The surface covered by this nanobody lies on a rhodanese-related sulfurtransferase from Thermophagus xiamenensis. It is built mostly from one face of a helix, where greasy side chains alternate with polar and charged ones, and it is bordered by loops and the start of a second helix. Structures and outcomes alike were computed, each edit being judged by how a structure prediction model rated the resulting interface; nothing was measured. Residues are numbered sequentially along each chain shown, not by an antibody scheme.

Target sequence: MRNYLLLLFLIFPCLTLYAQGNLTAKQFSLFMDTCKNVVVIDVRNKEEFLEERIPGAISCENKDALFQVTDTIDKQQPILVYCNMGNRSKSALELLKNKGFKNIYQLKKGFVEWRRKGYPIVQN

Starting nanobody: QVQLQESGGGLVQAGGSLRLSCAASAAISSFEVVGWYRQAPGKERAAAAAATRDGFILAADSVKGRFTISRDNAKNTVYLQMNSLKPEDTAVYYCAAEGLNSPRYEYWGQGTQVTVSS

Predicted structure:
């Protein structure tokens, strides 16, 4: 059994990376552009979300808001999560993983890096 | 100024295969992103496949498992291998690229027609 599991990891390394990815801003942006069914979730507080955000993001400032949005989503649907610096989004990924979501990703270094590198934002 | 030129389109029967080529006038290793887009009659242009310079690869759900994007840096060419073609794959296919410090998909080819008959 242990040897078979090692073989599975060797055979399908891209699936493991793809399912639990820690995406650069470029990869995160490309994912949004290439896959129209992606859900983008902002786990920062609502004030930060309302001031500026990644285009199309849904505000989920706490665990209850996160589950209200994601409980209606197919477990195979890709979900992209971000916070300011990558810490809260990591915790959100663990919550979604425990709920059985298979295609979950976070923005490495968060919204601060996204904005600093000049990726698209929405401002109020 | 970078130029992209597609080739390899044509008429093919359903279930068949085609390989599209995109020749670049500059080293494709200098692109952050390369991609293939398609536009079917009466529809908006949509992504089919894309790849980052560090090897991150994506394909749209409608073509996942059937289309594969690849690069040949020595030939400065990006490929789209299209297998198990369906009539709904009929479209003009565009090669696109983003430079290191450029806006998203700064460079576009002129397009190549792919027609899949039943």
């Amino acid at each position: 059994m242990r040897n078979y599991l090692l073989l599975l990891f060797l055979i399908f390394p891209c699936l493991t990376l793809y399912a639990q990815g820690n995406l650069t801003a470029k990869q995160f942006s490309l994912f949004m552009d290439t896959c129209k069914n992606v859900v983008v979730i902002d786990v920062r507080n609502k004030e930060e979300f309302l001031e500026e955000r990644i285009p199309g993001a849904i505000s989920c400032e706490n665990k209850d808001a996160l589950f209200q949005v994601t409980d209606t989503i197919d477990k195979q649907q890709p979900i992209l999560v971000y916070c300011n610096m990558g810490n809260r989004s990591k915790s959100a990924l663990e919550l979604l993983k425990n709920k059985g979501f298979k295609n979950i990703y976070q923005l490495k270094k968060g919204f601060v890096e996204w904005r600093r590198k000049g990726y698209p934002i929405v401002q109020n | 100024q970078v130029q992209l030129q597609e080739s390899g389109g044509g008429l093919v029967q359903a279930g068949g295969s085609l390989r599209l080529s995109c020749a670049a006038s500059a080293a494709i290793s200098s692109f952050e992103v390369v991609g293939w887009y398609r536009q079917a009659p009466g529809k908006e242009r949509a992504a089919a496949a894309a790849a980052t310079r560090d090897g991150f690869i994506l394909a749209a759900d409608s073509v996942k498992g059937r289309f594969t994007i690849s690069r040949d840096n020595a030939k400065n060419t990006v490929y789209l291998q299209m297998n198990s073609l369906k009539p709904e794959d009929t479209a003009v296919y565009y090669c696109a690229a983003e430079g290191l410090n450029s806006p998203r998909y700064e460079y576009w080819g002129q397009g190549t027609q792919v027609t899949v008959s039943s």

In the starting model, the binder's CDR2 covered the greasy part of the helix: its Phe56 and Leu58 lay against target residues Leu23, Leu30 and Phe31, while its Asp54 hydrogen-bonded to target Gln27. From CDR3, the binder's Glu98 and Arg104 formed salt bridges with target Lys26 and Asp33. This design was the first lead.

The first variant carried one edit in CDR2, F56W. It was predicted to be severely damaging, and the starting design remained the current lead. Phe56 had packed against target Leu23, Gln27 and Phe31, whereas the model could not place the variant with confidence. The larger tryptophan may not have suited its surroundings as they then stood.

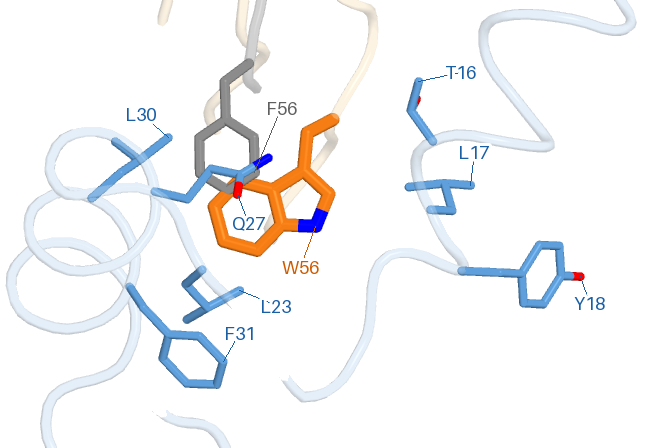
Close-up of F56W, with the old side chain in gray, the new one in orange and target residues including Leu23, Gln27, Leu30 and Phe31 in blue. Throughout, dashed lines are the polar contacts of just the one model drawn; only those that persist from model to model count as bonds in the text.

The next variant combined T52R and L58F in CDR2 with E98A in CDR3. Together the edits were expected to reduce affinity greatly, so none was kept. Thr52 had made only slight contact with the target, but Leu58 had packed on Leu30, Phe31 and Thr34, and Glu98 had paired with Lys26. Alanine cannot carry the charge for that pairing, a likely part of the loss, though the three effects cannot be separated.

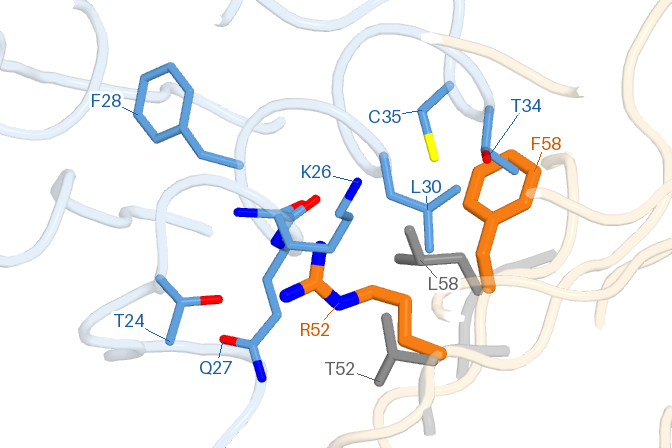
Close-up of T52R and L58F laid onto the earlier pose, with target residues including Lys26, Gln27, Leu30 and Thr34.

E98R then changed the same CDR3 position alone. It was predicted to diminish binding severely, and the lead stood. The glutamate's salt bridge with target Lys26 had no reliable replacement in the new model. Arginine puts a positive charge where a negative one had faced a lysine, so repulsion is the probable reason.

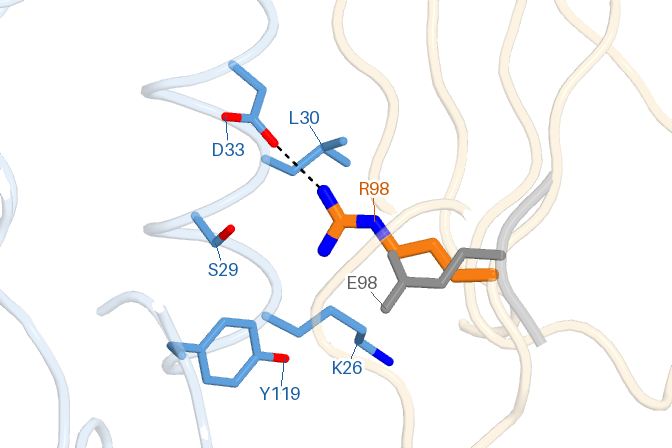
Close-up of E98R beside target residues Lys26, Ser29, Leu30, Asp33 and Tyr119.

Another variant joined F56Y and L58R in CDR2 to Y105M in CDR3. The set was predicted to be harmful and was dropped. Arg58 still packed on target Leu30, Phe31 and Thr34 and added a hydrogen bond to Thr34. Tyr56, however, no longer reached Leu23 or Phe31, Met105 made no lasting contact, and the unedited Asp54 lost its hydrogen bond to Gln27. The new polar contact apparently did not make up for these losses, but no single edit can be blamed.

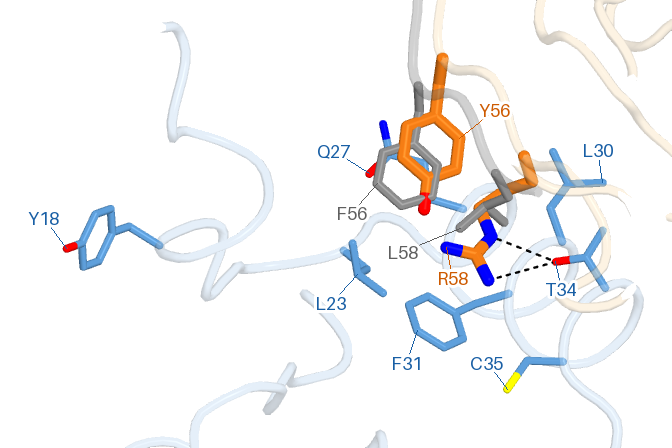
Close-up of F56Y and L58R, with target residues including Leu23, Gln27, Leu30, Phe31 and Thr34.

V33I in CDR1, L58F in CDR2 and E98Y in CDR3 were tested together. This combination was predicted to be highly damaging, leaving the lead unchanged. Val33 had packed on target Lys26 and Leu30, and Glu98 had bonded to Lys26 through its charge. Tyrosine lacks that charge, which may have contributed, but the model offered no dependable contacts from which to apportion the effect.

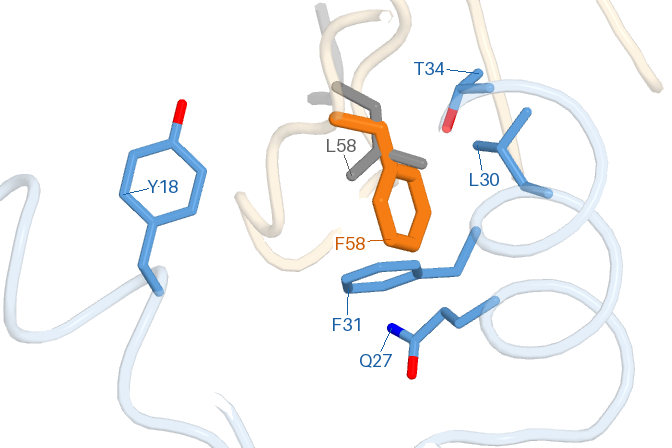
Close-up of L58F, with target residues Tyr18, Gln27, Leu30, Phe31 and Thr34.

Three CDR2 edits followed as a group: T52Y, D54N and F56V. They were expected to reduce affinity sharply and were not carried forward. Asp54 had hydrogen-bonded to target Gln27, and Phe56 had covered Leu23, Gln27 and Phe31. Valine offers less surface than phenylalanine, so weaker packing is plausible, yet the uncertain placement prevents a firmer account.

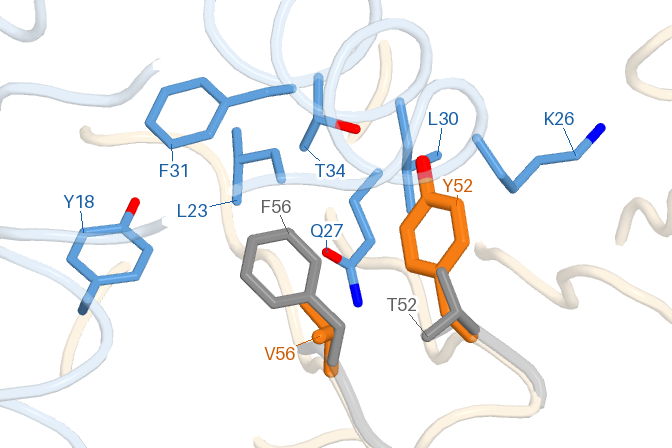
Close-up of T52Y and F56V laid onto the earlier pose, with target residues including Leu23, Gln27, Leu30 and Phe31.

L58V shortened one greasy side chain in CDR2. It was predicted to boost binding and became the current lead. Val58 touched the same target residues as Leu58 had: Leu30, Phe31 and Thr34. The contact list therefore does not explain the gain; a smaller side chain that stays greasy may simply have been less crowded there.

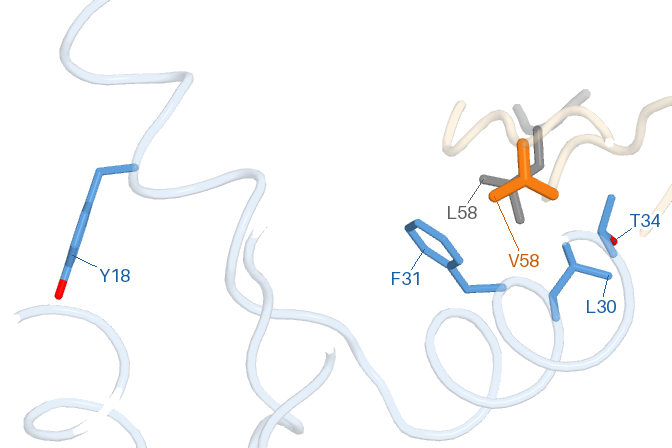
Close-up of L58V, with target residues Tyr18, Leu30, Phe31 and Thr34.

On that background, E32D and V33A in CDR1 were combined with P103T in CDR3. The set was predicted to be advantageous, and all three edits were carried forward. Asp32 only brushed target Lys26, and Ala33 kept its contact with Leu30 but not the one with Lys26. Thr103 now packed on Tyr119, while the binder's unedited Tyr37 hydrogen-bonded to Asp33 and its Tyr105 packed on Leu30. These added contacts may account for the gain, but the edits' separate shares are unknown.

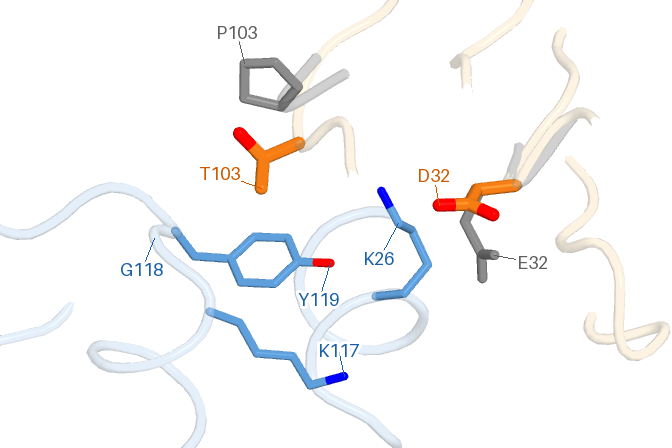
Close-up of E32D and P103T, with target residues Lys26, Lys117, Gly118 and Tyr119.

E98D returned to the acidic position in CDR3. This edit was expected to enhance affinity, and it joined the lead. Both side chains formed a salt bridge with target Lys26, although the shorter aspartate lost the glutamate's additional packing. Keeping the negative charge fits the result, but the contacts do not show why aspartate should be the better of the two.

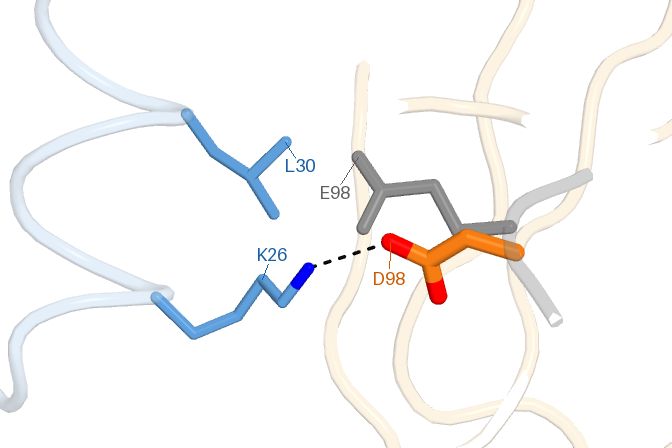
Close-up of E98D, with target residues Lys26 and Leu30.

D32E in CDR1, T52I in CDR2 and D98Y in CDR3 were then introduced together. They were predicted to be extremely harmful, and the lead was retained. In it, Asp32 had packed on target Lys26, Thr52 had lightly touched Lys26, Gln27 and Leu30, and Asp98 had held its salt bridge with Lys26. Loss of the charge at position 98 is a reasonable suspect, though not an isolated cause.

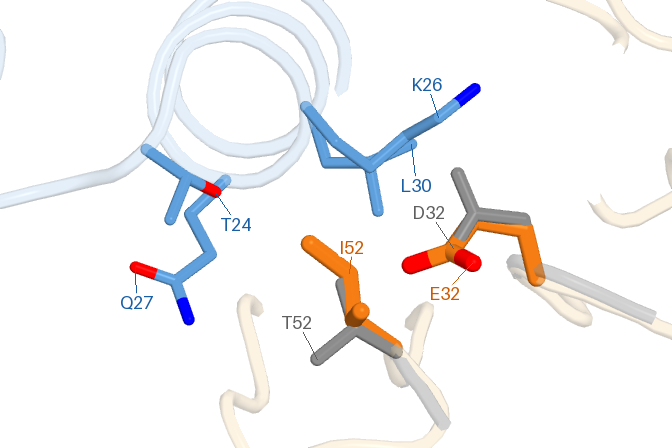
Close-up of D32E and T52I laid onto the earlier pose, with target residues Thr24, Lys26, Gln27 and Leu30.

The next variant brought together V34N in CDR1 and F56W and I57T in CDR2. It was predicted to be helpful and replaced the lead. Residues 34 and 57 had no steady target contact before or after. Trp56 spread over target Leu23, Gln27, Leu30 and Phe31, whereas Phe56 had packed on only the first two. Thr52 also gained packing and a hydrogen bond to Gln27, and Ala33 packed on Lys26, while Val58 let go of Leu30. Tryptophan's broad surface may have helped here, but the same edit had failed alone in the starting design, so its value appears to depend on context.

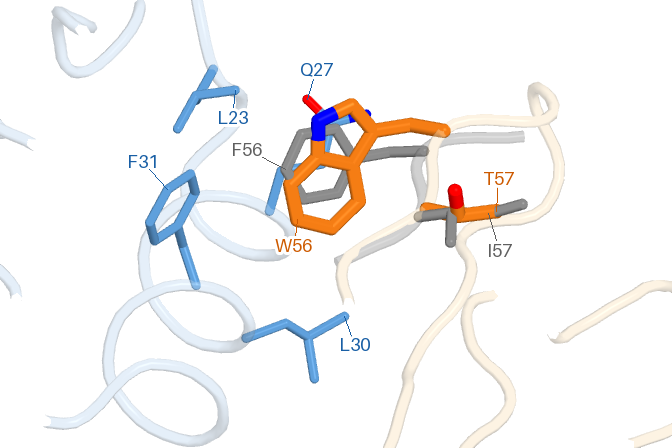
Close-up of F56W and I57T, with target residues Leu23, Gln27, Leu30 and Phe31.

W56N and V58T in CDR2 were paired with T103Q in CDR3. This variant was predicted to diminish binding drastically, and the lead was kept. Trp56 and Val58 had covered greasy parts of the target helix, including Phe31, and Thr103 had packed on Gly118 and Tyr119. The more polar replacements at 56 and 58 probably suited that surface less well, although the edits were not tested apart.

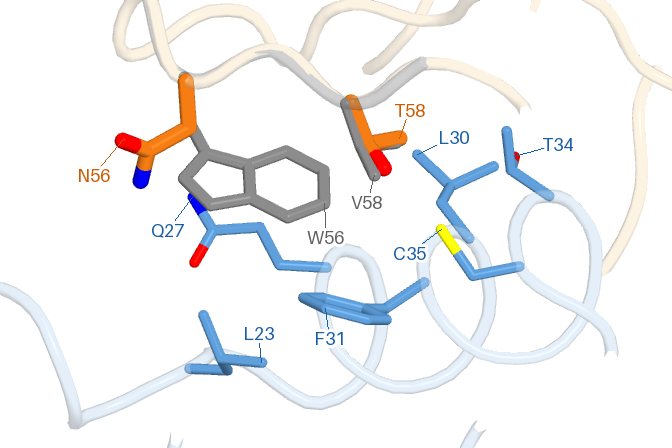
Close-up of W56N and V58T laid onto the earlier pose, with target residues including Leu23, Leu30, Phe31 and Thr34.

A33I in CDR1, V58P in CDR2 and T103L in CDR3 formed another combination. It was predicted to be profoundly damaging and was set aside. Ala33 had packed on target Lys26, Val58 on Phe31 and Thr34, and Thr103 on Gly118 and Tyr119. The replacements at 33 and 103 are bulkier, so crowding is possible, but without a trustworthy pose this remains conjecture.

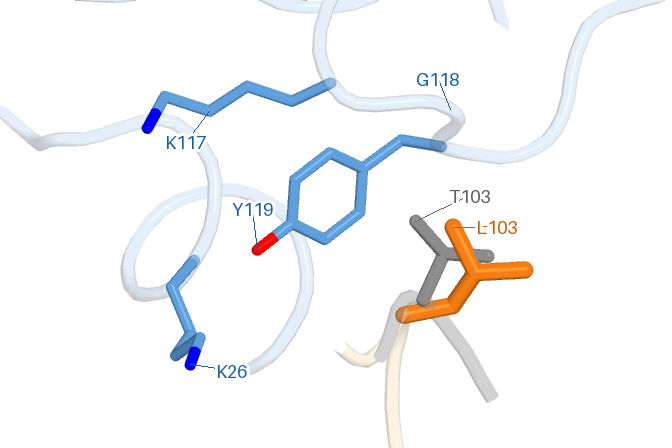
Close-up of T103L, with target residues Lys26, Lys117, Gly118 and Tyr119.

D54L was a single edit in CDR2. It was expected to reduce affinity, and Asp54 was retained. The aspartate's hydrogen bond to target Gln27 disappeared, as did Thr52's hydrogen bond and packing with that residue. Asp32 gained a salt bridge with Lys26, which evidently did not compensate in the prediction. Leucine's greasy side chain cannot replace the lost hydrogen bond, the likeliest reason for the decline.

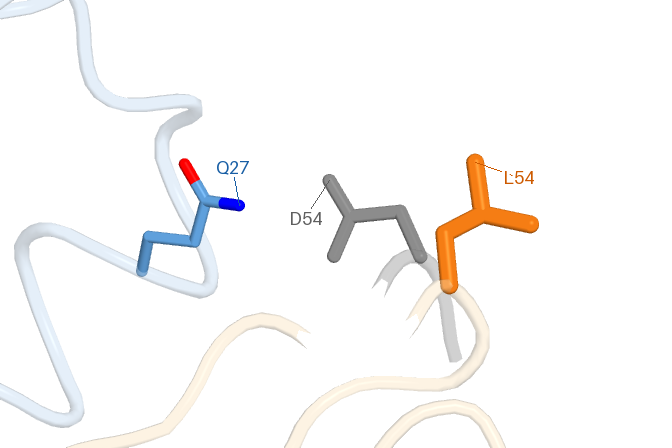
Close-up of D54L beside target residue Gln27.

W56Y exchanged one CDR2 aromatic for another. It was predicted to be harmful, so Trp56 stayed. Tyr56 still packed on target Leu23 and Gln27 but no longer on Leu30 or Phe31. Ala33 also lost Lys26, and Thr52 lost its contacts with Gln27. The smaller aromatic surface probably covered the helix less completely.

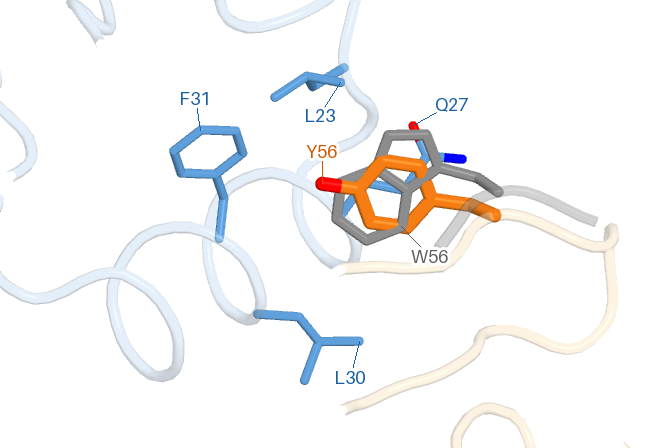
Close-up of W56Y, with target residues Leu23, Gln27, Leu30 and Phe31.

D32P in CDR1 was combined with S102G and T103I in CDR3. The set was predicted to diminish binding and was not adopted. Pro32 lost contact with target Lys26, as did the unedited Ala33. Gly102 preserved the backbone hydrogen bond to Lys26, and Ile103 added another while still packing on Gly118 and Tyr119. Less contact around Lys26 from CDR1 may explain the decline, but the effects remain entangled.

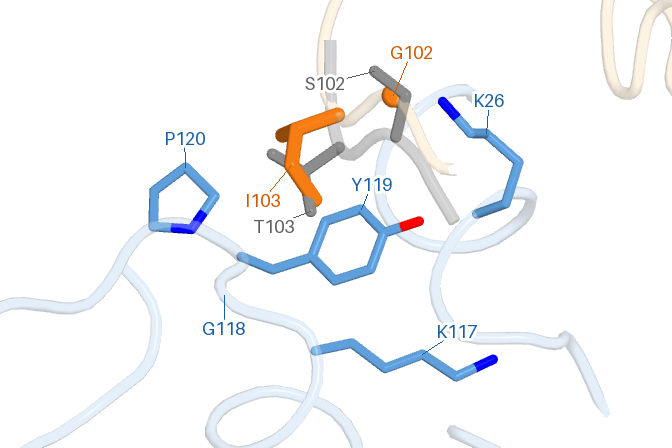
Close-up of S102G and T103I, with target residues including Lys26, Gly118 and Tyr119.

The best design overall was the lead that had gained Asn34, Trp56 and Thr57, in addition to Asp32, Ala33, Val58, Asp98 and Thr103. It was predicted to bind far better than the starting nanobody.

Final nanobody: QVQLQESGGGLVQAGGSLRLSCAASAAISSFDANGWYRQAPGKERAAAAAATRDGWTVAADSVKGRFTISRDNAKNTVYLQMNSLKPEDTAVYYCAADGLNSTRYEYWGQGTQVTVSS

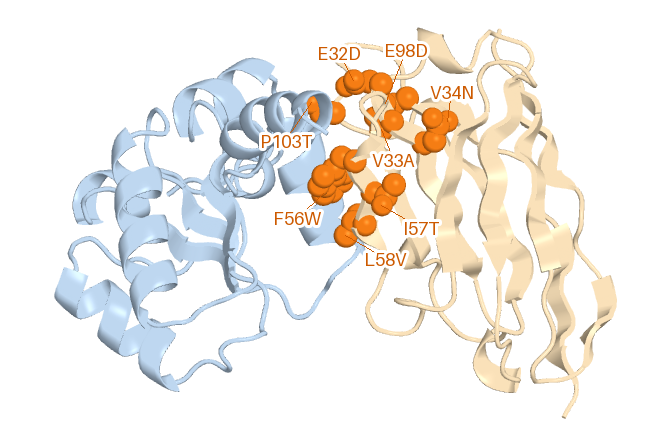
The whole final complex, with the target in pale blue, the binder in pale orange and the side chains that differ from the start as orange spheres.

What this target wants from a binder, as far as the predictions go, is first a negative charge facing its Lys26. Binder position 98 should be acidic, with aspartate favored over glutamate; arginine was damaging by itself, and alanine and tyrosine appeared only in failed combinations. Position 54 should keep its aspartate to engage target Gln27, since leucine was unfavorable alone.

Against the greasy side of the helix, the predictions favor a broad aromatic at 56 and a compact, branched, greasy residue at 58. Tryptophan at 56 surpassed tyrosine in the later background but failed alone in the first, so its neighbors matter. Valine at 58 improved on leucine directly; phenylalanine, arginine, threonine and proline there all arrived in losing sets, which advises caution rather than proof.

Around the edges, Asp32, Ala33 and Thr103 belonged to a favorable combination, but their individual worth is unresolved. Thr52 is best left in place, as every set replacing it fared much worse, though never in isolation. Above all, the predictions advise against putting positive charge opposite Lys26, giving up the hydrogen bond to Gln27, or trimming the aromatic cover over Leu30 and Phe31.